# Changing a nanobody against a Flavobacterium response regulator

The surface this nanobody covers combines helix and loop, with many acidic side chains beside a few hydrophobic ones. It belongs to a response regulator receiver domain-containing protein from Flavobacterium, and the sequence shown may be just one domain of it.

Target: MITNAHQLTPAPQNLPVQKTCFFIDDDEDDRDFFCAAIQEIDPTIKCVFATDGIDAMSQLHAGEWVPDYIFVDMNMPLMDGKQCLVEIKKIQRLQNVPTYLYSTSSNPKLVAEILDMGATDFLIKPTSMVALEHLLKEIVV

Starting nanobody: DVQLQASGGGSVQAGGSLRLSCVASQNLSTFNLLGWYRQVPGSQRERVALIGKKRSMYAGSVEGRFTISRDNAKNSIYLQMNNLKPEDSAVYYCRADKRGPYWGQGTQVTVSS

Folding the sequences together gives this model.
């Protein structure tokens, strides 16, 4: 077998596709703590933020972007997490994106309801960094 | 660039208290996240406490004993350490995040039995 002895062209930049987490939460500290935890787990994962449901929908409708994970705070003014989940699931390209509701508290009826609406899971916001890192590692690893 | 000066370490008996201070060269409002880390020789640095704009988070091993706080007027963050245990002995580093991490030089805490 004869292989072509060839000039090497400059290799194209062959960067791996960077995974993204889209985190929708109106609380600045929650966004910063989330990103700190993600960076500890895998610094190659990009955190993208929205400050409320309207901002989130504006970003999701801009172009053909598809996050690898979506996390939605349950308690936001004007457009809460349930409303945001409904709107996300209306976008065909996002229907299979893992989408988590993220809240300080829950009840079984609420959990059952959001799962029926297409959420991947309902997550209770941890109060320590170790617990937050452990929770997110189970999802993004 | 950003400079952080940590102080307040020392030697104390188990059950005692210390207060660490860290002075930043810039207004604390310019940072997204501030915190304290610690390192025992031969180990990686571990996160002890973080403070955001309104809330704080702690490592499980220090929760209820340590309190992180900030004083924007003095460009300083603090770590109040109560009920100290021998396993709390380490070099403590303050950290500030902006577009990347900035570290203080560290301050030694030694807790004897």
């Amino acid at each position: 077998m004869i292989t072509n002895a060839h000039q090497l062209t400059p290799a194209p930049q062959n960067l791996p596709v960077q995974k993204t987490c889209f985190f929708i939460d109106d609380d600045e500290d929650d966004r910063d703590f989330f990103c700190a935890a993600i960076q500890e787990i895998d610094p190659t994962i990009k955190c993208v933020f929205a400050t409320d449901g309207i901002d989130a929908m504006s970003q999701l409708h801009a172009g053909e972007w598809v996050p690898d994970y979506i996390f939605v705070d349950m308690n936001m003014p004007l457009m809460d997490g349930k409303q945001c989940l409904v709107e996300i699931k209306k976008i065909q390209r996002l229907q299979n994106v893992p989408t988590y509701l993220y809240s300080t508290s829950s009840n079984p009826k609420l959990v059952a309801e959001i799962l029926d609406m297409g959420a991947t899971d309902f997550l209770i916001k941890p109060t320590s960094m170790v617990a937050l890192e452990h929770l997110l590692k189970e999802i993004v690893v | 660039d950003v400079q952080l000066q940590a102080s307040g370490g020392g030697s104390v008996q188990a059950g005692g208290s210390l207060r660490l201070s860290c002075v930043a060269s810039q207004n604390l409002s310019t940072f997204n996240l501030l915190g304290w880390y610690r390192q025992v020789p031969g180990s990686q640095r571990e996160r002890v406490a973080l403070i955001g704009k309104k809330r704080s988070m702690y490592a499980g091993s220090v929760e209820g004993r340590f309190t992180i706080s900030r004083d924007n007027a003095k460009n300083s963050i603090y770590l109040q350490m109560n009920n100290l245990k021998p396993e709390d002995s380490a070099v403590y580093y303050c950290r500030a995040d902006k577009r990347g991490p900035y570290w203080g030089q560290g301050t030694q805490v030694t807790v004897s039995s």

All structures and outcomes here are computed, and none has been checked by experiment. Numbering runs sequentially along each chain, without an antibody scheme. Target residues are always marked "target", and all others belong to the nanobody. Each trial is built on and compared with the running best, initially the starting nanobody.

## Trial 1: L33G+G52F+R55I

Problem: What follows from L33G in CDR1 together with G52F and R55I in CDR2?

Solution: The changes are predicted to be harmful, and the start remains the running best. Neither design has a reliably placed interface, so the comparison is uncertain and contacts cannot explain it.

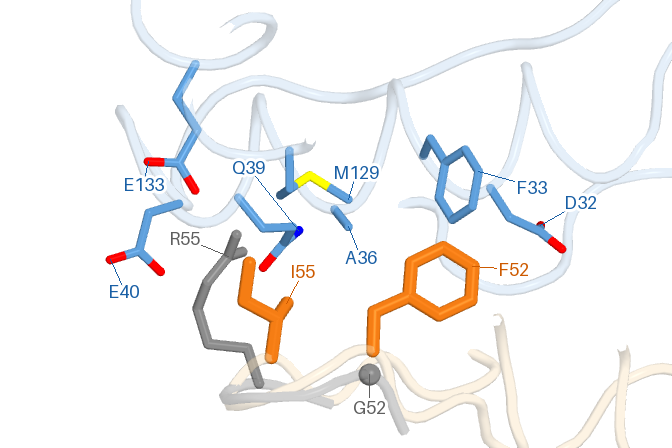
R55I and G52F near target D32, F33, A36 and M129, with the old binder laid onto the new pose; in close-ups, old side chains are gray, new ones orange and target residues blue. These views use one predicted model apiece and draw its polar contacts as dashes; only those that persist from model to model count as bonds in the text.

## Trial 2: Y58E+D97E

Problem: How does the design fare with glutamates at CDR2 position 58 and CDR3 position 97?

Solution: The modelled interaction gets much stronger, and Y58E+D97E becomes the running best. The nanobody now takes a definite position, with the backbone of E58 hydrogen-bonded to that of target M129. E97 makes no consistent contact. A backbone bond does not itself require glutamate, and neither change can be credited alone.

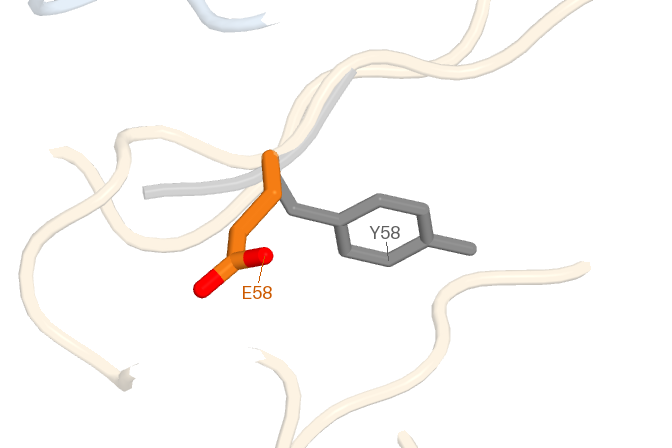
Y58E, with no target residue near enough to be drawn.

## Trial 3: R55L

Problem: What happens when leucine replaces arginine at position 55 in CDR2?

Solution: R55L is predicted to impair binding severely and is dropped. R55 forms salt bridges with target D27 and D30, hydrogen-bonds through its backbone to target D29 and rests against target F33. With leucine, the nanobody has no dependable placement. This acidic pocket probably needs a side chain with a polar tip.

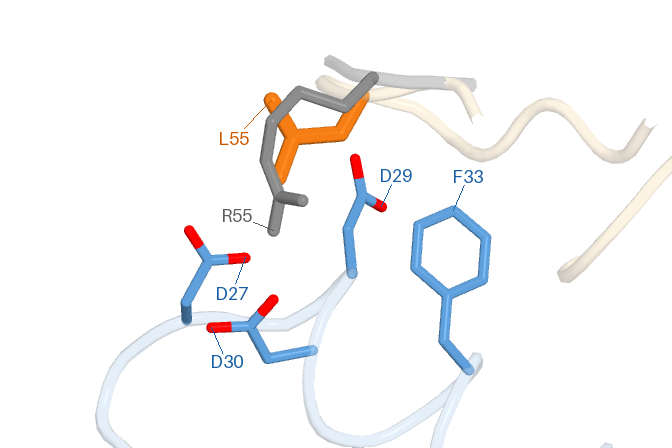
R55L beside target D27, D29, D30 and F33.

## Trial 4: L33I

Problem: What does exchanging leucine for its isomer, L33I, do in CDR1?

Solution: The variant is predicted to bind far more weakly and is discarded. Both side chains lie against target D32 and F33, but the backbone hydrogen bond between A59 and target V130 disappears. Isoleucine branches closer to the backbone and may shift how the nanobody sits, though the local contacts do not show why.

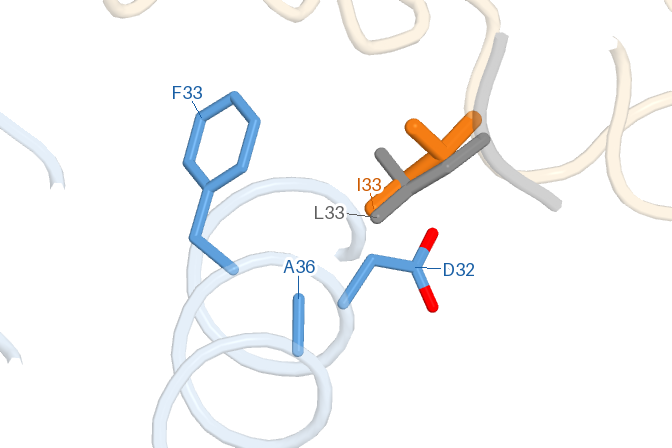
L33I near target D32, F33 and A36.

## Trial 5: N32Q+E58M

Problem: What is the effect of N32Q in CDR1 paired with E58M in CDR2?

Solution: The modelled interaction gets much weaker, so neither change is kept. Q32, like N32, only grazes target D32. M58 loses the backbone bond to target M129 and just brushes it and target S128, while A59 loses its bond to target V130. A new contact between M57 and target L132 apparently cannot compensate.

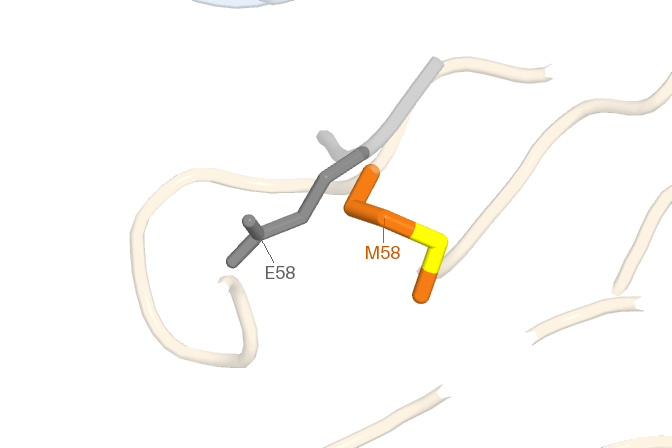
E58M, with no target residue in drawing range.

## Trial 6: L33H

Problem: How does histidine fare at CDR1 position 33?

Solution: L33H is predicted to be very harmful, and leucine stays. L33 nestles against target D32 and F33, whereas histidine merely skims the former and leaves the latter. A flat, polar ring seems a poor partner here. Together with L33I, this suggests that both hydrophobicity and shape matter.

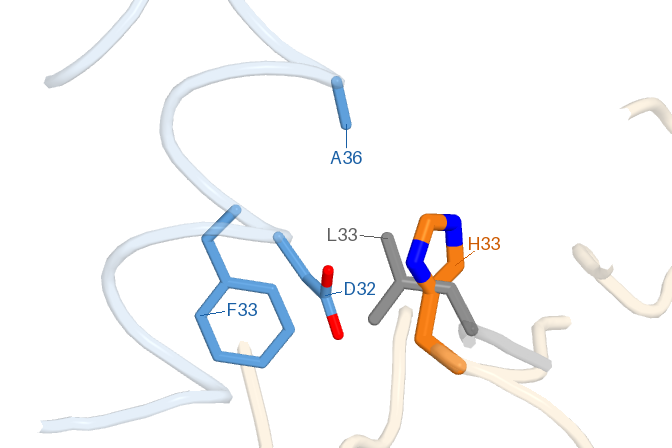
L33H alongside target D32, F33 and A36.

## Trial 7: L33A+G52S+A59T

Problem: What comes of L33A in CDR1 with G52S and A59T in CDR2?

Solution: The combination is predicted to impair binding greatly and is set aside. Beforehand, L33 leans on target D32 and F33, G52 lightly touches target D29 and F33, and A59 bonds to the backbone of target V130. Afterwards, no reliable arrangement emerges. Alanine may leave a gap or serine may crowd the loop, but the causes cannot be separated.

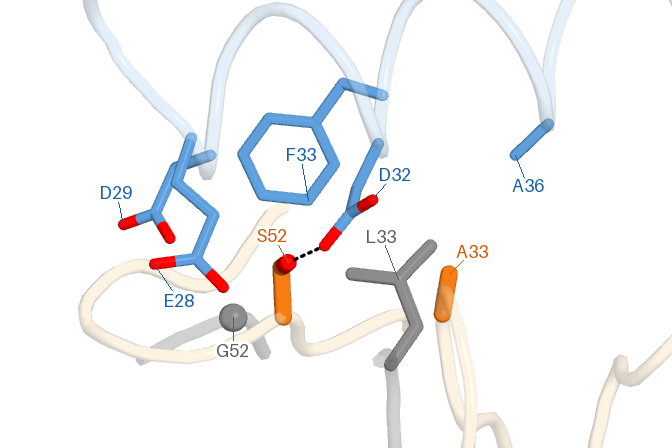
G52S and L33A near target E28, D29, D32, F33 and A36.

## Trial 8: M57K

Problem: What happens with lysine in place of methionine at CDR2 position 57?

Solution: Predicted binding becomes far weaker, and M57 is retained. Methionine fits among target F33, T127, S128 and M129. Lysine loses target T127 and gains a hydrogen bond to the backbone of target P126, while E58 and A59 lose their backbone bonds to the target. Accommodating a charge in this partly hydrophobic site may pull the neighbouring backbone out of line.

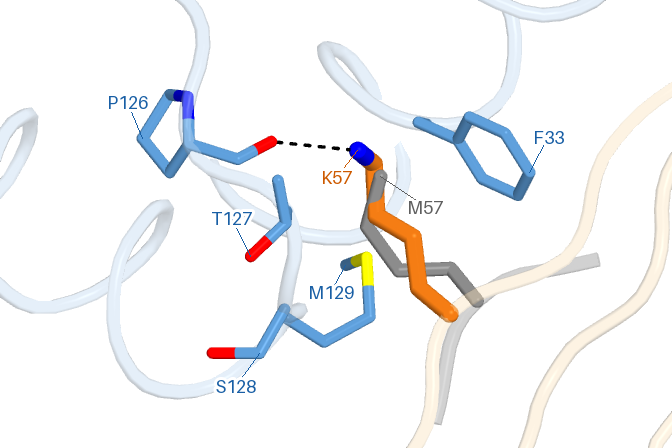
M57K among target F33, P126, T127, S128 and M129.

## Trial 9: K53M+E58Q

Problem: What results from neutralizing two CDR2 charges with K53M+E58Q?

Solution: The pair is predicted to be strongly harmful and is not kept. K53 lies along target E28, forms a salt bridge with it and bonds through its backbone to target D29, while E58 pairs with the backbone of target M129. The variant cannot be placed with confidence. Methionine cannot form that salt bridge, but E58Q may also contribute.

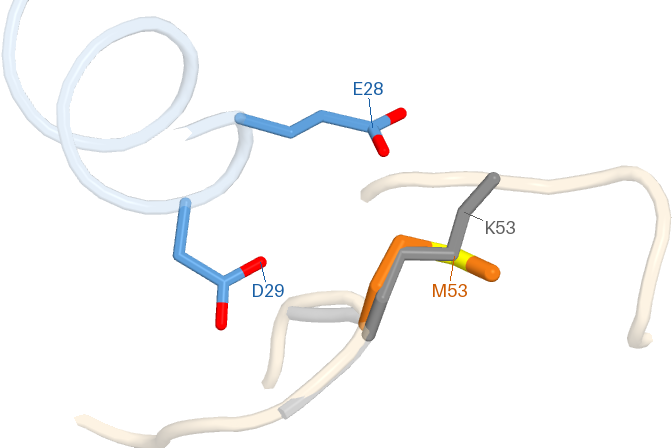
K53M next to target E28 and D29.

## Trial 10: R55P+A59P

Problem: How does CDR2 respond to prolines at positions 55 and 59?

Solution: The modelled interaction weakens sharply, leaving the running best unchanged. No trustworthy placement remains. Proline lacks the charge that R55 offers target D27 and D30. It also restricts the backbone and has no amide hydrogen, which could disturb the bonds from R55 to target D29 and from A59 to target V130.

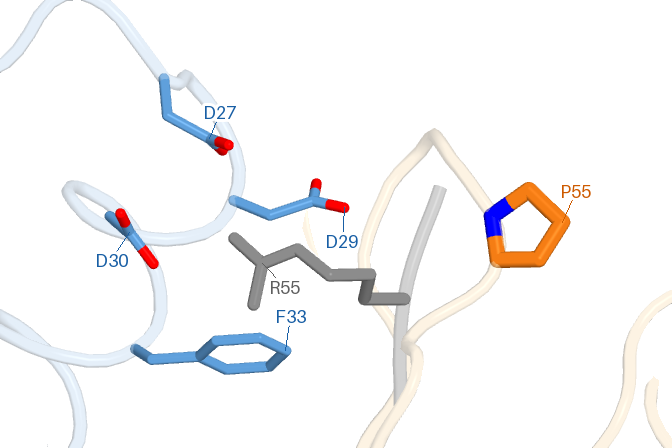
R55P near target D27, D29, D30 and F33, with the variant laid onto the earlier design's pose.

## Trial 11: S56Y

Problem: What does a bulky tyrosine do at CDR2 position 56?

Solution: S56Y is predicted to be harmless, but offers no clear gain and is not carried forward. Serine and tyrosine both make only glancing contact with target F33. The ring apparently finds room without finding a useful partner.

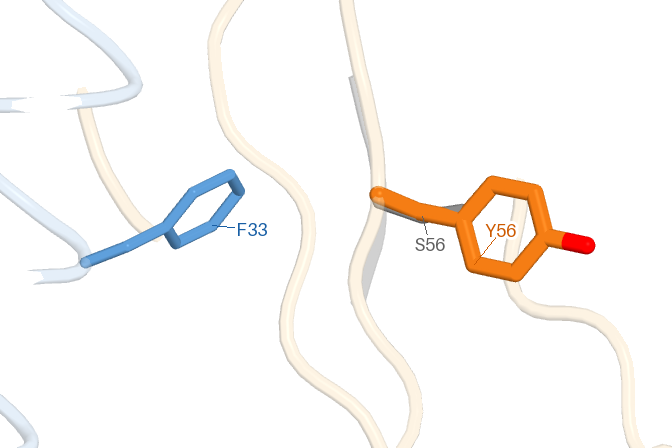
S56Y near target F33.

## Trial 12: N32K

Problem: What is the effect of a positive charge at CDR1 position 32?

Solution: N32K is predicted to improve binding and joins the running best. Lysine, like asparagine, only brushes target D32, so the contacts do not explain the gain. Longer-range attraction to the acidic surface is a plausible reason.

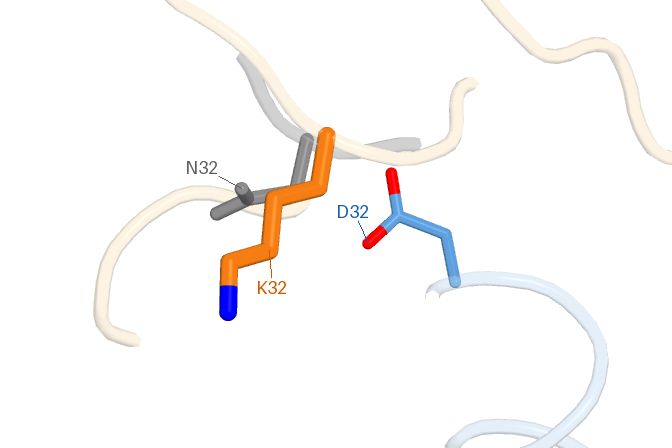
N32K near target D32.

## Trial 13: T30I+R55Y+R99D

Problem: How does the design fare with one change in each CDR, T30I+R55Y+R99D?

Solution: It is predicted to bind more tightly, and all three changes are carried forward. Y55 gives up arginine's salt bridges but hydrogen-bonds to target D30, keeps the backbone bond to target D29 and lies against target D29 and F33. K54 now forms a salt bridge with target D27, and L50 meets target F33.

Tyrosine seems to supply both a polar tip and a broad surface. Positions 30 and 99 have no lasting contact before or after, yet their share of the gain is unknown.

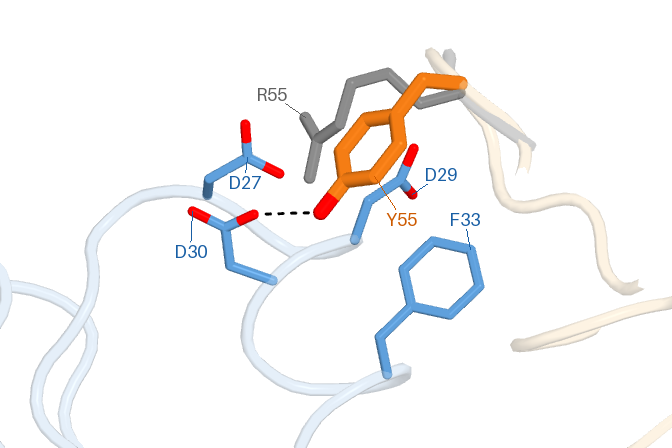
R55Y beside target D27, D29, D30 and F33.

## Trial 14: K32S+E97D

Problem: What follows from shortening side chains in CDR1 and CDR3 with K32S+E97D?

Solution: The modelled interaction gets weaker, and both changes are dropped. In the running best, K32 now rests against target D32, which serine scarcely reaches. Position 97 has no regular contact with either side chain. Losing lysine's length and charge would fit the N32K result, although E97D may play a part.

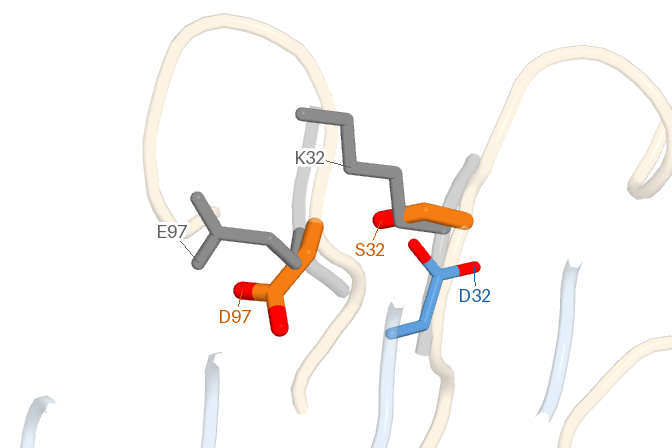
K32S and E97D, with target D32.

## Trial 15: Y55K+S56T+E58Y

Problem: What happens when CDR2 takes Y55K, S56T and E58Y together?

Solution: The set is predicted to be very harmful and is discarded. K55 forms salt bridges with target D27 and D30, but K54 loses its bridge to target D27 and K32 slips off target D32. T56, like serine, grazes target F33. Y58 loses the backbone bond to target M129. New salt bridges evidently do not ensure a better modelled interface.

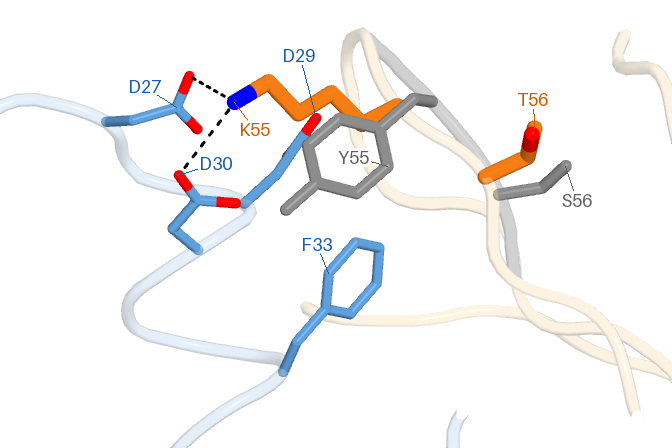
Y55K and S56T near target D27, D29, D30 and F33.

## Trial 16: I51V+M57L

Problem: What do the conservative CDR2 changes I51V+M57L do?

Solution: They are predicted to impair binding, so the running best stands. Position 51 still just skims target F33, and L57 meets target F33, T127, S128 and M129 as methionine does. The contacts leave the loss unexplained, though flexible methionine may fit more closely than branched leucine.

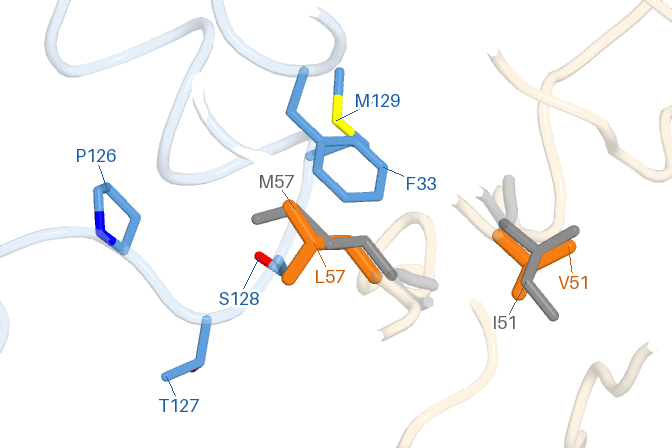
M57L and I51V near target F33, P126, T127, S128 and M129.

## Trial 17: Y55F+E58Q

Problem: What comes of removing a hydroxyl and a charge from CDR2 with Y55F+E58Q?

Solution: The variant is predicted to bind much more weakly and is not adopted. F55 keeps its contacts with target D29 but loses target F33 and, lacking the hydroxyl, the hydrogen bond to target D30. Q58 loses the backbone bond to target M129 and only brushes target S128. Either change could be responsible.

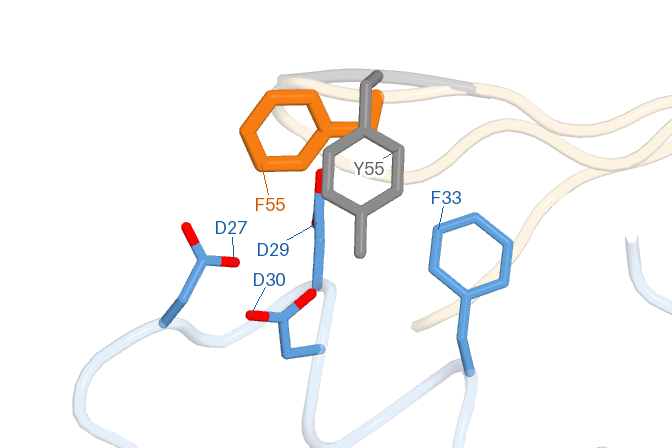
Y55F beside target D27, D29, D30 and F33.

## Trial 18: L50V+A59W

Problem: How does CDR2 fare with a smaller residue at 50 and a larger one at 59?

Solution: The modelled interaction gets far weaker, and neither change is kept. V50 retains leucine's contacts with target F33 and M129. A59 by now simply rests on target M129, and tryptophan adds contact with target V130 and a hydrogen bond to target E133. However, K32 and K53 lose their close fit to target D32 and E28, and Y55 loses its bond to target D30. The large ring may tilt the nanobody away from the acidic patch.

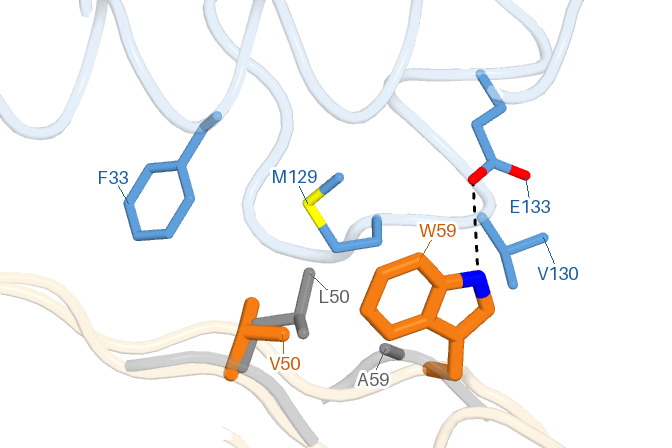
A59W and L50V near target F33, M129, V130 and E133.

## What the target wants from a binder

The overall best is the design from trial 13, carrying T30I+N32K+R55Y+Y58E+D97E+R99D. It has a confidently modelled interface and is predicted to bind far more tightly than the start.

Final nanobody: DVQLQASGGGSVQAGGSLRLSCVASQNLSIFKLLGWYRQVPGSQRERVALIGKKYSMEAGSVEGRFTISRDNAKNSIYLQMNNLKPEDSAVYYCRAEKDGPYWGQGTQVTVSS

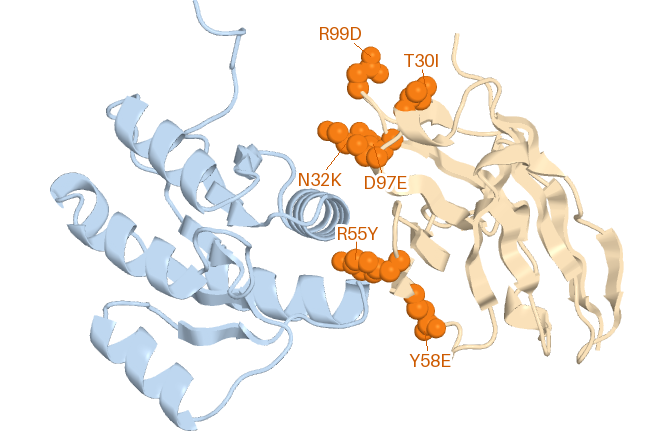
The whole final complex, with the target pale blue, the binder pale orange and side chains that differ from the start as orange spheres.

CDR2 carries most of the interface. Along the acidic patch, the predictions favor lysines, with K32 at target D32, K53 at target E28 and K54 at target D27. Position 55 appears to need a polar tip reaching target D30, and the best design uses tyrosine. Framework R47, never varied, adds a salt bridge with target E133.

Around target F33 and M129, the predictions favor well-fitted hydrophobic side chains: L33, L50, M57 and a small A59. They also favor E58, with its backbone bond to target M129, although every replacement of it comes with other changes.

The clearest things to avoid are isoleucine or histidine at 33, leucine at 55 and lysine at 57. Prolines at 55 and 59 and bulk at 59 are also suspect. Throughout, the predictions favor keeping the acidic patch and the backbone pairing engaged together over gaining a new contact at the expense of either.